# An antibody interface with a DUF2622 protein, swap by swap

The starting design is an antibody Fv that sits against a helical surface and the neighboring loops of its target, a DUF2622 domain-containing protein from Morganellaceae.

Target: MSEYLVRVEIYDASIEDYEFLHNAMSGIGMYKSLHIQGLDLKALPDGTYFGASLLTAIALRDRVLAISRPLSSDEPSIFVAQVSDWASCLHSLN

Starting design: VH: EVQLVQSGAEVKKPGESLKISCKGSGYTFTSYSIAWVRQMPGKGLEWMGMIDLETSFIRYSPSFQGQVTISADKSITTAYLQWSSLKASDTAMYYCARKDYDDGWSYDYWGQGTLVTVSS VL: DIVMTQTPLSSPVTLGQPASISCRSSQSRDPEKLRRRLSWLQQRPGQPPRLLIYKASNRASGVPDRFSGSGAGTDFTLKISRVEAEDVGVYYCMQTLQSIPTFGGGTKVEIK

Computed backbone of the complex, before any changes:
């Protein structure tokens, strides 16, 4: 099980299209929010997701492409990085 | 070989329901989207909507939003177009087509069409 | 929505002579992207549409080389160098640049 940061950009999408994207990404364990122990739930920057997966980076990228491309008017831009360490300065969702 | 095979012609009365099908074969069904296209008698082509088979995402043309339902059953590689209450103005030929995301985002394969006739 | 306007509406052609079909878009937010999302379909009498040209100029598999596409910006052309009897039908341009694609009104090619 590896931790990943995923950045996705889709084009000409509506608010409803982004909501679908966020829900579909959560279905593969990639969340737009981050839980830090002892703090409120934090929002990742727009188009940014974090989570754990058994998939390789290449396999995760392919899943994200399949999720995102029907929502975009052009080929989605996707970056997947396996993360060994991270730090943040994020706004609370509450 | 890639094929999209549609259900047979239908003759219906106004107010009846109808569900027509488009079965894909010869390719990985979930790797593509399927669109539905209407052609009224003697008229051009109208894009009605699509379903992405990997995600089940559905997009409708504004002209068809709320008028039809698009769905799929991945286990039998089949997409559907459905009316809850047909009107005489729904008389048309209906095509399904596969969207190719790899090159040009073109519709590279088309079904043979399903003629729907709605008359009293 | 991008409106695709085709001319002529009908193109009667003598066998073996060339035919030329025009397609113009109502706008071009990104002319280079439109060219990459512009296709031509052929519909023979009583048959479903068939992909003929994609990305404005690329022939689909199995399409004879007498068919060629060109264009840039908002103006695109489909040419048939020597019309054959099997080329009778209606030709549609199509844009897939937007989330809701649109078709041209069609051009009927017929033998005179």
């Amino acid at each position: 099980m590896s931790e990943y940061l995923v950045r996705v950009e889709i084009y000409d999408a509506s608010i409803e299209d982004y909501e679908f994207l966020h829900n579909a990404m959560s279905g593969i364990g990639m969340y737009k929010s981050l839980h830090i122990q002892g703090l409120d739930l934090k929002a990742l920057p727009d188009g940014t997701y974090f989570g754990a997966s058994l998939l390789t980076a290449i396999a995760l990228r392919d899943r994200v492409l399949a999720i995102s491309r029907p929502l975009s008017s052009d080929e989605p831009s996707i970056f997947v990085a396996q993360v060994s360490d991270w730090a943040s300065c994020l706004h609370s969702l509450n | 070989e890639v094929q999209l095979v549609q259900s047979g012609a239908e003759v219906k009365k106004p107010g009846e329901s109808l569900k027509i099908s488009c079965k894909g074969s010869g390719y990985t069904f979930t790797s593509y989207s399927i669109a539905w296209v209407r052609q009224m008698p003697g008229k051009g082509l109208e894009w009605m909507g699509m379903i992405d088979l990997e995600t089940s995402f559905i997009r409708y043309s504004p002209s068809f939003q709320g008028q039809v339902t698009i769905s799929a059953d991945k286990s039998i590689t089949t997409a559907y177009l459905q009316w809850s209450s047909l009107k005489a103005s729904d008389t048309a030929m209906y095509y399904c087509a596969r969207k190719d995301y790899d090159d040009g985002w073109s519709y590279d394969y088309w079904g043979q069409g399903t003629l729907v006739t709605v008359s009293s | 929505d991008i409106v695709m306007t085709q001319t002529p509406l009908s193109s009667p052609v003598t066998l073996g002579q060339p035919a030329s079909i025009s397609c113009r878009s109502s706008q071009s937010r990104d002319p280079e992207k439109l060219r990459r999302r512009l296709s031509w379909l052929q519909q023979r009498p009583g048959q479903p549409p068939r992909l003929l040209i994609y990305k404005a100029s690329n022939r689909a598999s199995g399409v004879p080389d007498r068919f060629s596409g060109s264009g840039a910006g908002t103006d695109f052309t489909l040419k048939i160098s020597r019309v054959e009897a099997e080329d009778v039908g209606v030709y549609y341009c199509m844009q897939t640049l937007q989330s809701i694609p649109t078709f041209g009104g069609g051009t009927k090619v017929e033998i005179k």

Numbering runs sequentially along each chain. In and around CDR-H2, heavy-chain M50, D52, T55 and F57 cover a nonpolar patch formed by target F20, I67, P70 and L71. At its edges, heavy-chain E54 and R59 form salt bridges with target R63 and D17, respectively. In CDR-H3, heavy-chain Y101 rests against target R69 and P70, and heavy-chain W105 lies along the target loop from S72 to E75. Light-chain K33 and R37, in CDR-L1, both pair with target D74.

Every binding verdict here comes from a predicted interface, so structures and outcomes alike are computed, not measured. Each trial makes one swap in the parent, the best design up to that point.

## CDR-H2 and the helical surface

Trial 1. Is heavy-chain F57W expected to increase the binder's affinity for the target?

Prediction: No; a large decrease is expected. Phenylalanine nestles against target F20, P70 and L71, whereas the tryptophan variant cannot be placed reliably on the target. The larger double ring may be too bulky for this patch. The parent stays.

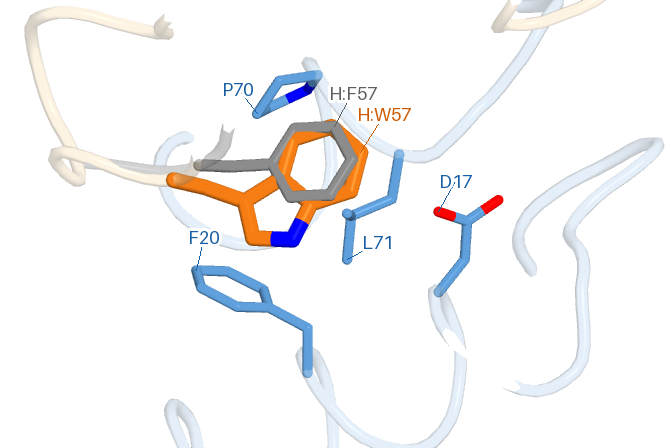
Heavy-chain F57W, with the old side chain in gray, the new one in orange, and target D17, F20, P70 and L71 in blue. In every panel, a dashed line is a polar contact in that particular model; the description keeps to bonds found in a majority of the models.

Trial 2. Briefly: what does heavy-chain T55F do to binding?

Prediction: It impairs it severely. The compact threonine touches target F20 and I67, but with phenylalanine no dependable binding arrangement emerges. Those neighbors welcome nonpolar groups, so size or shape is the likelier problem. Threonine is kept.

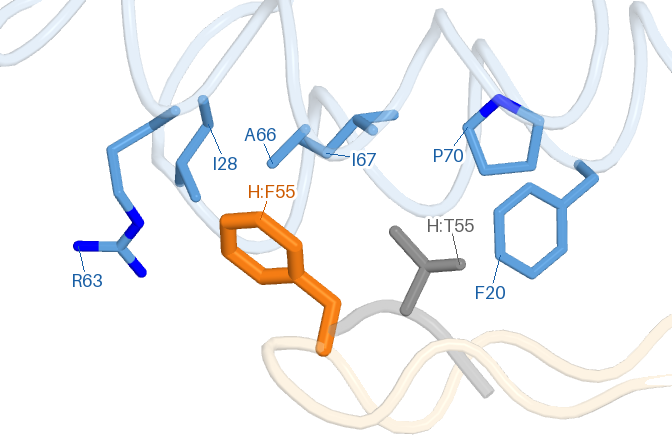
Heavy-chain T55F among target F20, I28, R63, A66, I67 and P70.

Trial 3. Does heavy-chain R59H give better affinity than the parent has?

Prediction: No, much poorer affinity. Arginine forms a salt bridge with target D17, and the histidine variant's position on the target is uncertain. Histidine is shorter and mostly uncharged at neutral pH, so it probably cannot stand in as a partner for the aspartate. Arginine remains.

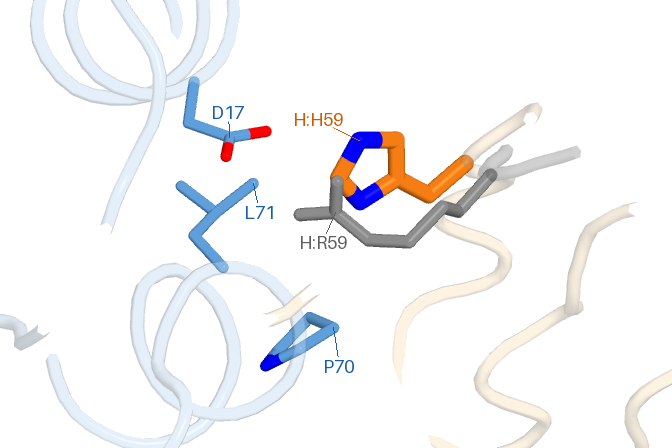
Heavy-chain R59H with target D17, P70 and L71.

## CDR-L3 at the edge of the interface

Trial 4. What is the verdict on light-chain L97A: tighter, looser or the same binding?

Prediction: Much tighter. Leucine and alanine both only graze target S73, so direct contact does not explain the gain. The visible change is at light-chain K33, which trades its salt bridge with target D74 for one with target D12 and settles against target S73, forming a hydrogen bond. Removing bulk may let the light-chain loops sit more favorably. This variant becomes the parent.

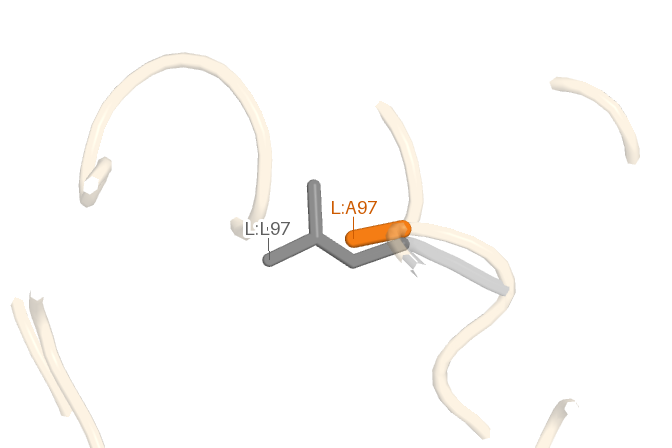
Light-chain L97A, with no target residue near enough to be drawn.

## The patch around target F20 and P70

Trial 5. Does heavy-chain F57Y leave binding unchanged?

Prediction: No, binding goes down. Tyrosine keeps the ring's contacts with target F20, P70 and L71 and adds a hydrogen bond to target D17. A hydroxyl must give up some contact with water to enter an interface, and the new bond may not repay that cost. Phenylalanine stays.

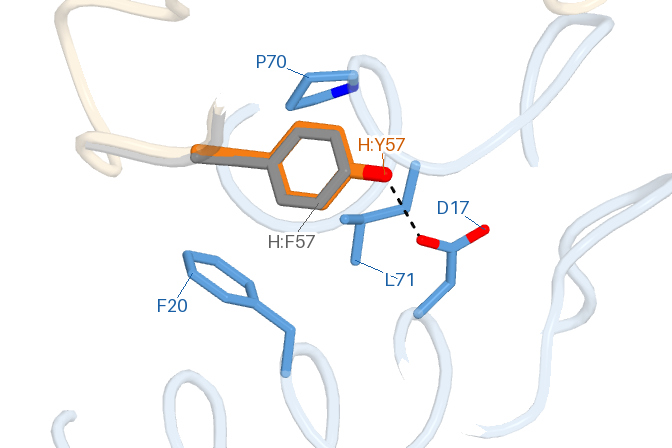
Heavy-chain F57Y beside target D17, F20, P70 and L71.

Trial 6. Claim: the heavy-chain T55Y variant is a better binder than the parent. Agree or disagree?

Prediction: Disagree; it binds far worse. Tyrosine retains threonine's contacts with target F20 and I67 and also reaches target A66, but heavy-chain E54 loses its salt bridge with target R63. Together with the phenylalanine result, this suggests that a ring here crowds its surroundings. The swap is dropped.

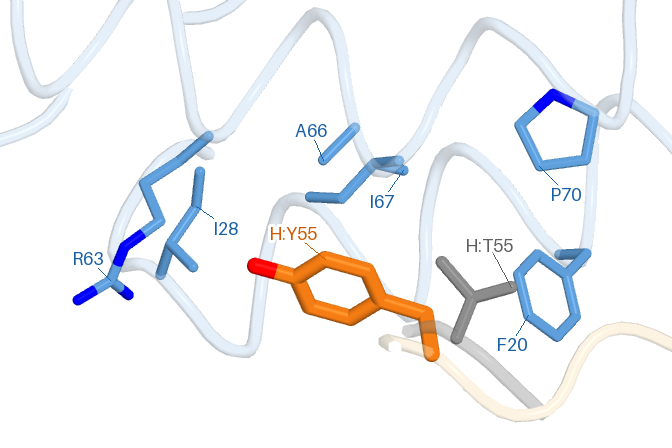
Heavy-chain T55Y among target F20, I28, R63, A66, I67 and P70.

Trial 7. Is heavy-chain Y101P expected to increase affinity?

Prediction: No; a steep decrease is expected. Tyrosine lies against target R69 and P70, while the proline variant yields no trustworthy model of the complex. Proline removes the broad aromatic face and also restricts the backbone of CDR-H3; either could account for the loss. Tyrosine is retained.

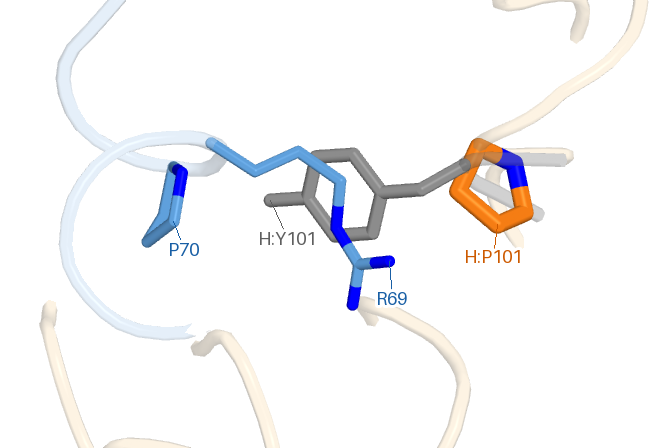
Heavy-chain Y101P next to target R69 and P70.

Trial 8. Briefly: how does heavy-chain F57M affect binding?

Prediction: It impairs it greatly. Methionine meets target F20, P70 and L71, just as phenylalanine does, so the contacts alone give no explanation. A flexible chain may fill the space less snugly than a flat, rigid ring. With tryptophan and tyrosine also falling short, the site appears sensitive to both shape and polarity. The parent stands.

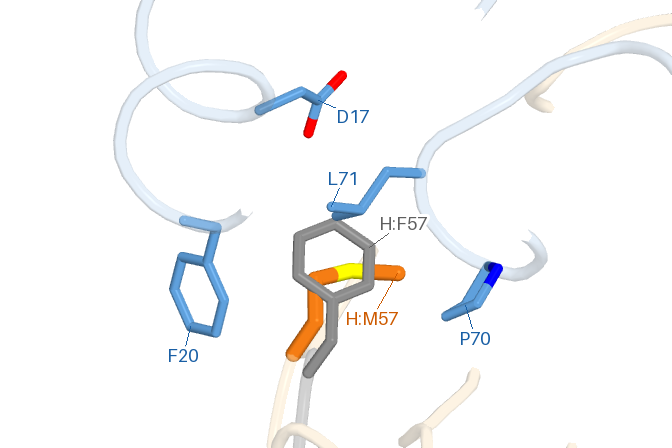
Heavy-chain F57M with target D17, F20, P70 and L71.

## The light chain and the target loops

Trial 9. Does light-chain K33S give better affinity than the parent has?

Prediction: No, far poorer affinity. In this parent, the lysine forms a salt bridge with target D12, hydrogen-bonds to both the backbone and side chain of target S73, and leans on target S73 and D74. With serine, the binder has no reliable placement. Serine presumably lacks the reach and charge to link these target loops. Lysine stays.

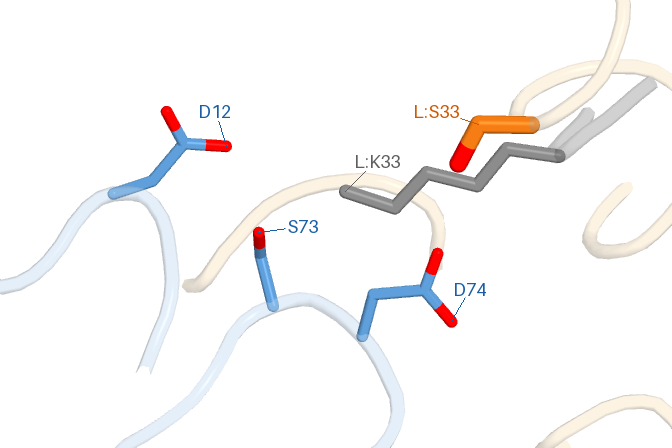
Light-chain K33S near target D12, S73 and D74.

Trial 10. What is the verdict on light-chain S99M: tighter, looser or the same binding?

Prediction: Tighter. Serine, in CDR-L3, only brushes target D12 and S73. Methionine extends to lie against target D12, A13, L71, S72 and S73. Its long, pliable, nonpolar side chain seems to fill space between the target loops that serine leaves open. The new parent carries light-chain L97A and S99M.

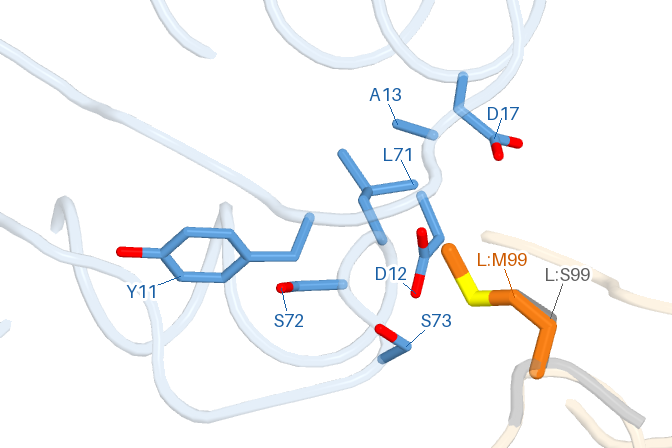
Light-chain S99M amid target Y11, D12, A13, D17, L71, S72 and S73.

## The aromatic residues of CDR-H3

Trial 11. Does heavy-chain Y101Q leave binding unchanged?

Prediction: No, binding goes down sharply. Glutamine still touches target R69 but gives up target P70, and the backbone hydrogen bond between heavy-chain S31 and target R69 disappears. Heavy-chain D102 gains a salt bridge with target R69, and heavy-chain E54 meets target A66, yet these apparently cannot make up for a ring against the proline. The parent is kept.

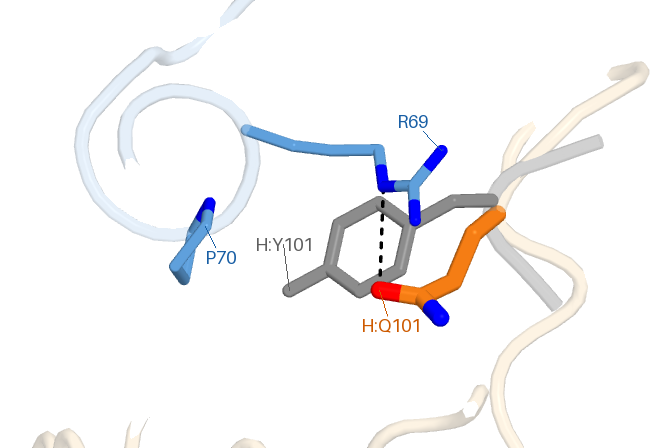
Heavy-chain Y101Q beside target R69 and P70.

Trial 12. Claim: the heavy-chain W105N variant binds better than the parent. Agree or disagree?

Prediction: Disagree; it binds worse. Tryptophan spans target S72, S73, D74 and E75, whereas asparagine scarcely reaches S73. Backbone hydrogen bonds are also lost between heavy-chain S31 and target R69 and between light-chain K33 and target S73, although heavy-chain D102 again pairs with target R69. Even this polar loop seems to benefit from a broad surface to rest on. Tryptophan remains.

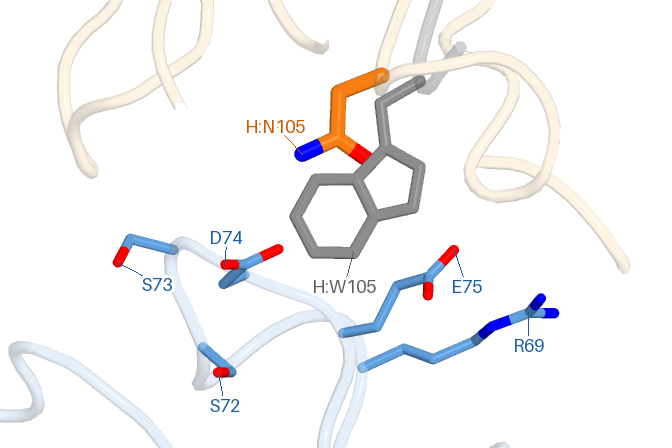
Heavy-chain W105N with target R69, S72, S73, D74 and E75.

## The heavy chain along the target helices

Trial 13. Is heavy-chain E54D expected to increase affinity?

Prediction: No; essentially no change is expected. In the current parent, glutamate makes only glancing contact with target R63 and A66. The shorter aspartate forms a salt bridge with target R63, but charge pairs at the rim of an interface compete with water, which may be why it brings no clear benefit. The swap is not carried forward.

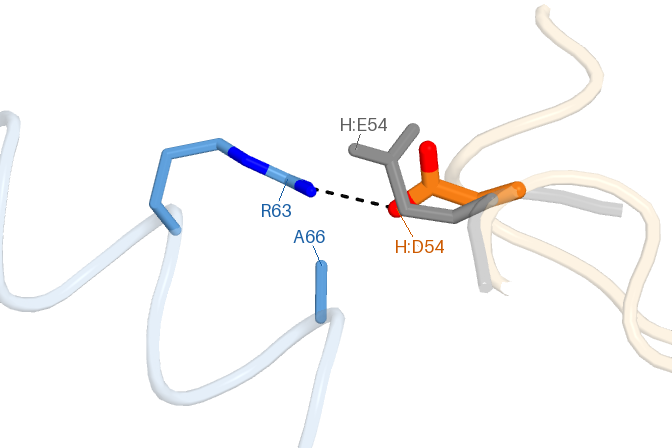
Heavy-chain E54D near target R63 and A66.

Trial 14. Briefly: what does heavy-chain E54Y do to binding?

Prediction: It improves it. Where glutamate hardly engages the helix, tyrosine lies against target A66 and I67. Heavy-chain F57 loses its contact with target P70, but the balance is favorable. Set beside the aspartate result, this suggests that covering nonpolar surface is worth more here than pairing charges. Heavy-chain E54Y joins the parent.

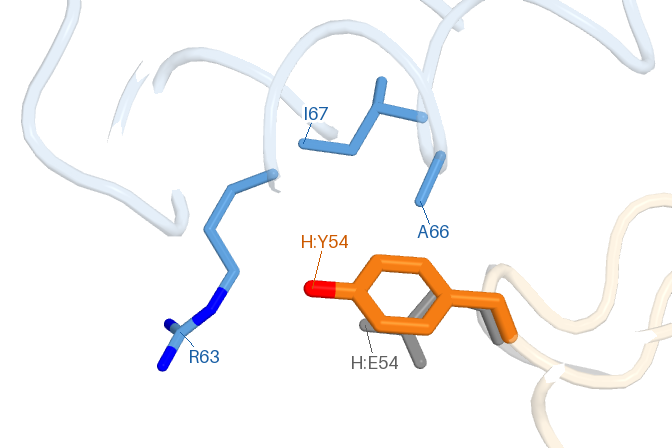
Heavy-chain E54Y with target R63, A66 and I67.

Trial 15. Does heavy-chain D52M give better affinity than the parent has?

Prediction: No, poorer affinity. Methionine keeps aspartate's contact with target P70 and adds target A66. Heavy-chain Y54 also gains a hydrogen bond to target R63, and heavy-chain F57 returns to target P70. However, heavy-chain S31 loses its backbone hydrogen bond with target R69, and light-chain K33 fits less closely against target S73. The longer side chain may shift the binder enough to offset its local gains. Aspartate stays.

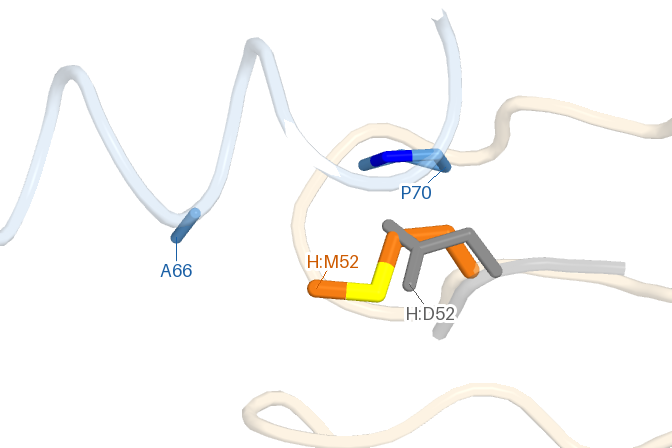
Heavy-chain D52M beside target A66 and P70.

Trial 16. What is the verdict on heavy-chain Y101E: tighter, looser or the same binding?

Prediction: Much looser. Glutamate touches target R69 without forming a salt bridge and, like glutamine, misses target P70. Heavy-chain Y54 slips off target I67 and heavy-chain W105 off target S72, while light-chain M99 picks up target D12. Every replacement tried here removes the aromatic ring, making its loss the likeliest common cause. The parent stands.

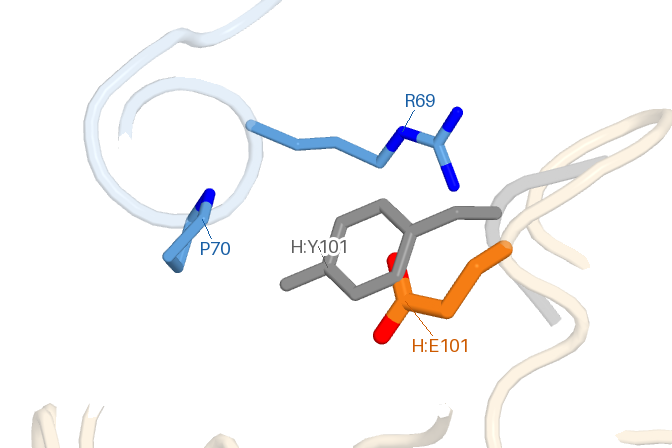
Heavy-chain Y101E next to target R69 and P70.

Trial 17. Does heavy-chain S56G leave binding unchanged?

Prediction: Yes, about unchanged. Serine and glycine each make only marginal contact with target F20. Although this position lies between the sensitive heavy-chain T55 and F57, its own side chain appears to contribute little. Serine is kept.

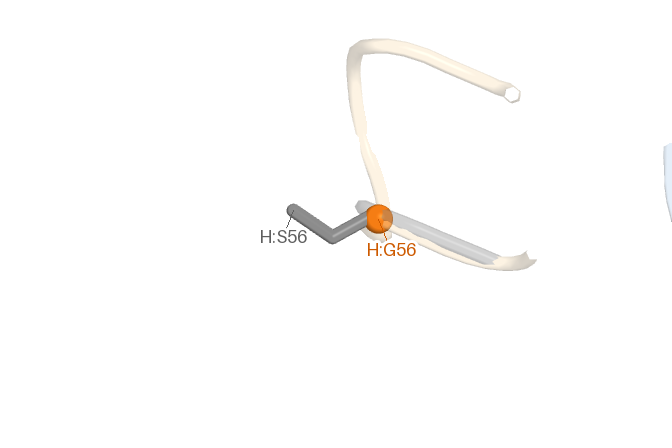
Heavy-chain S56G, with no target residue close enough to appear.

## The whole interface

The best design of the series combines light-chain L97A, light-chain S99M and heavy-chain E54Y. It is predicted to bind far better than the start, and its interface is modelled with confidence.

Final design: VH: EVQLVQSGAEVKKPGESLKISCKGSGYTFTSYSIAWVRQMPGKGLEWMGMIDLYTSFIRYSPSFQGQVTISADKSITTAYLQWSSLKASDTAMYYCARKDYDDGWSYDYWGQGTLVTVSS VL: DIVMTQTPLSSPVTLGQPASISCRSSQSRDPEKLRRRLSWLQQRPGQPPRLLIYKASNRASGVPDRFSGSGAGTDFTLKISRVEAEDVGVYYCMQTAQMIPTFGGGTKVEIK

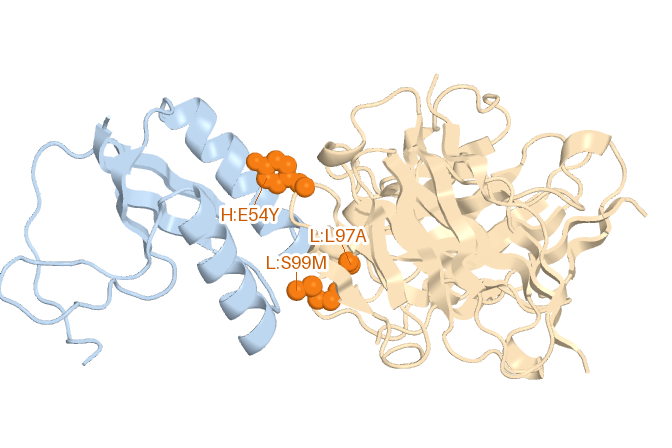
The whole final complex, with the target in pale blue, the binder in pale orange and the side chains that differ from the start as orange spheres.

On the target's helices, the predictions favor closely fitted, largely nonpolar contact: phenylalanine at heavy-chain 57 against target F20 and L71, compact threonine at heavy-chain 55, and tyrosine at heavy-chain 54 over target A66 and I67. They also favor aromatic side chains in CDR-H3, with heavy-chain Y101 on target R69 and P70 and heavy-chain W105 along the adjoining loop.

Opposite the target's aspartates, they favor long, positively charged side chains. Heavy-chain R59 pairs with target D17, light-chain R29 and K33 with target D12, and light-chain R36 and R37 with target D74, though only heavy-chain R59 and light-chain K33 are tested by swaps. In CDR-L3, the preference is for a small residue at light-chain 97 and a long nonpolar one at light-chain 99.

The predictions argue against rings at heavy-chain 55, methionine at heavy-chain 52, even chemically similar substitutes for heavy-chain F57, and removal of the CDR-H3 rings or the tested positive charges. On this target, an added hydrogen bond or salt bridge is not enough by itself to expect tighter binding, especially when it comes at the cost of a well-seated ring.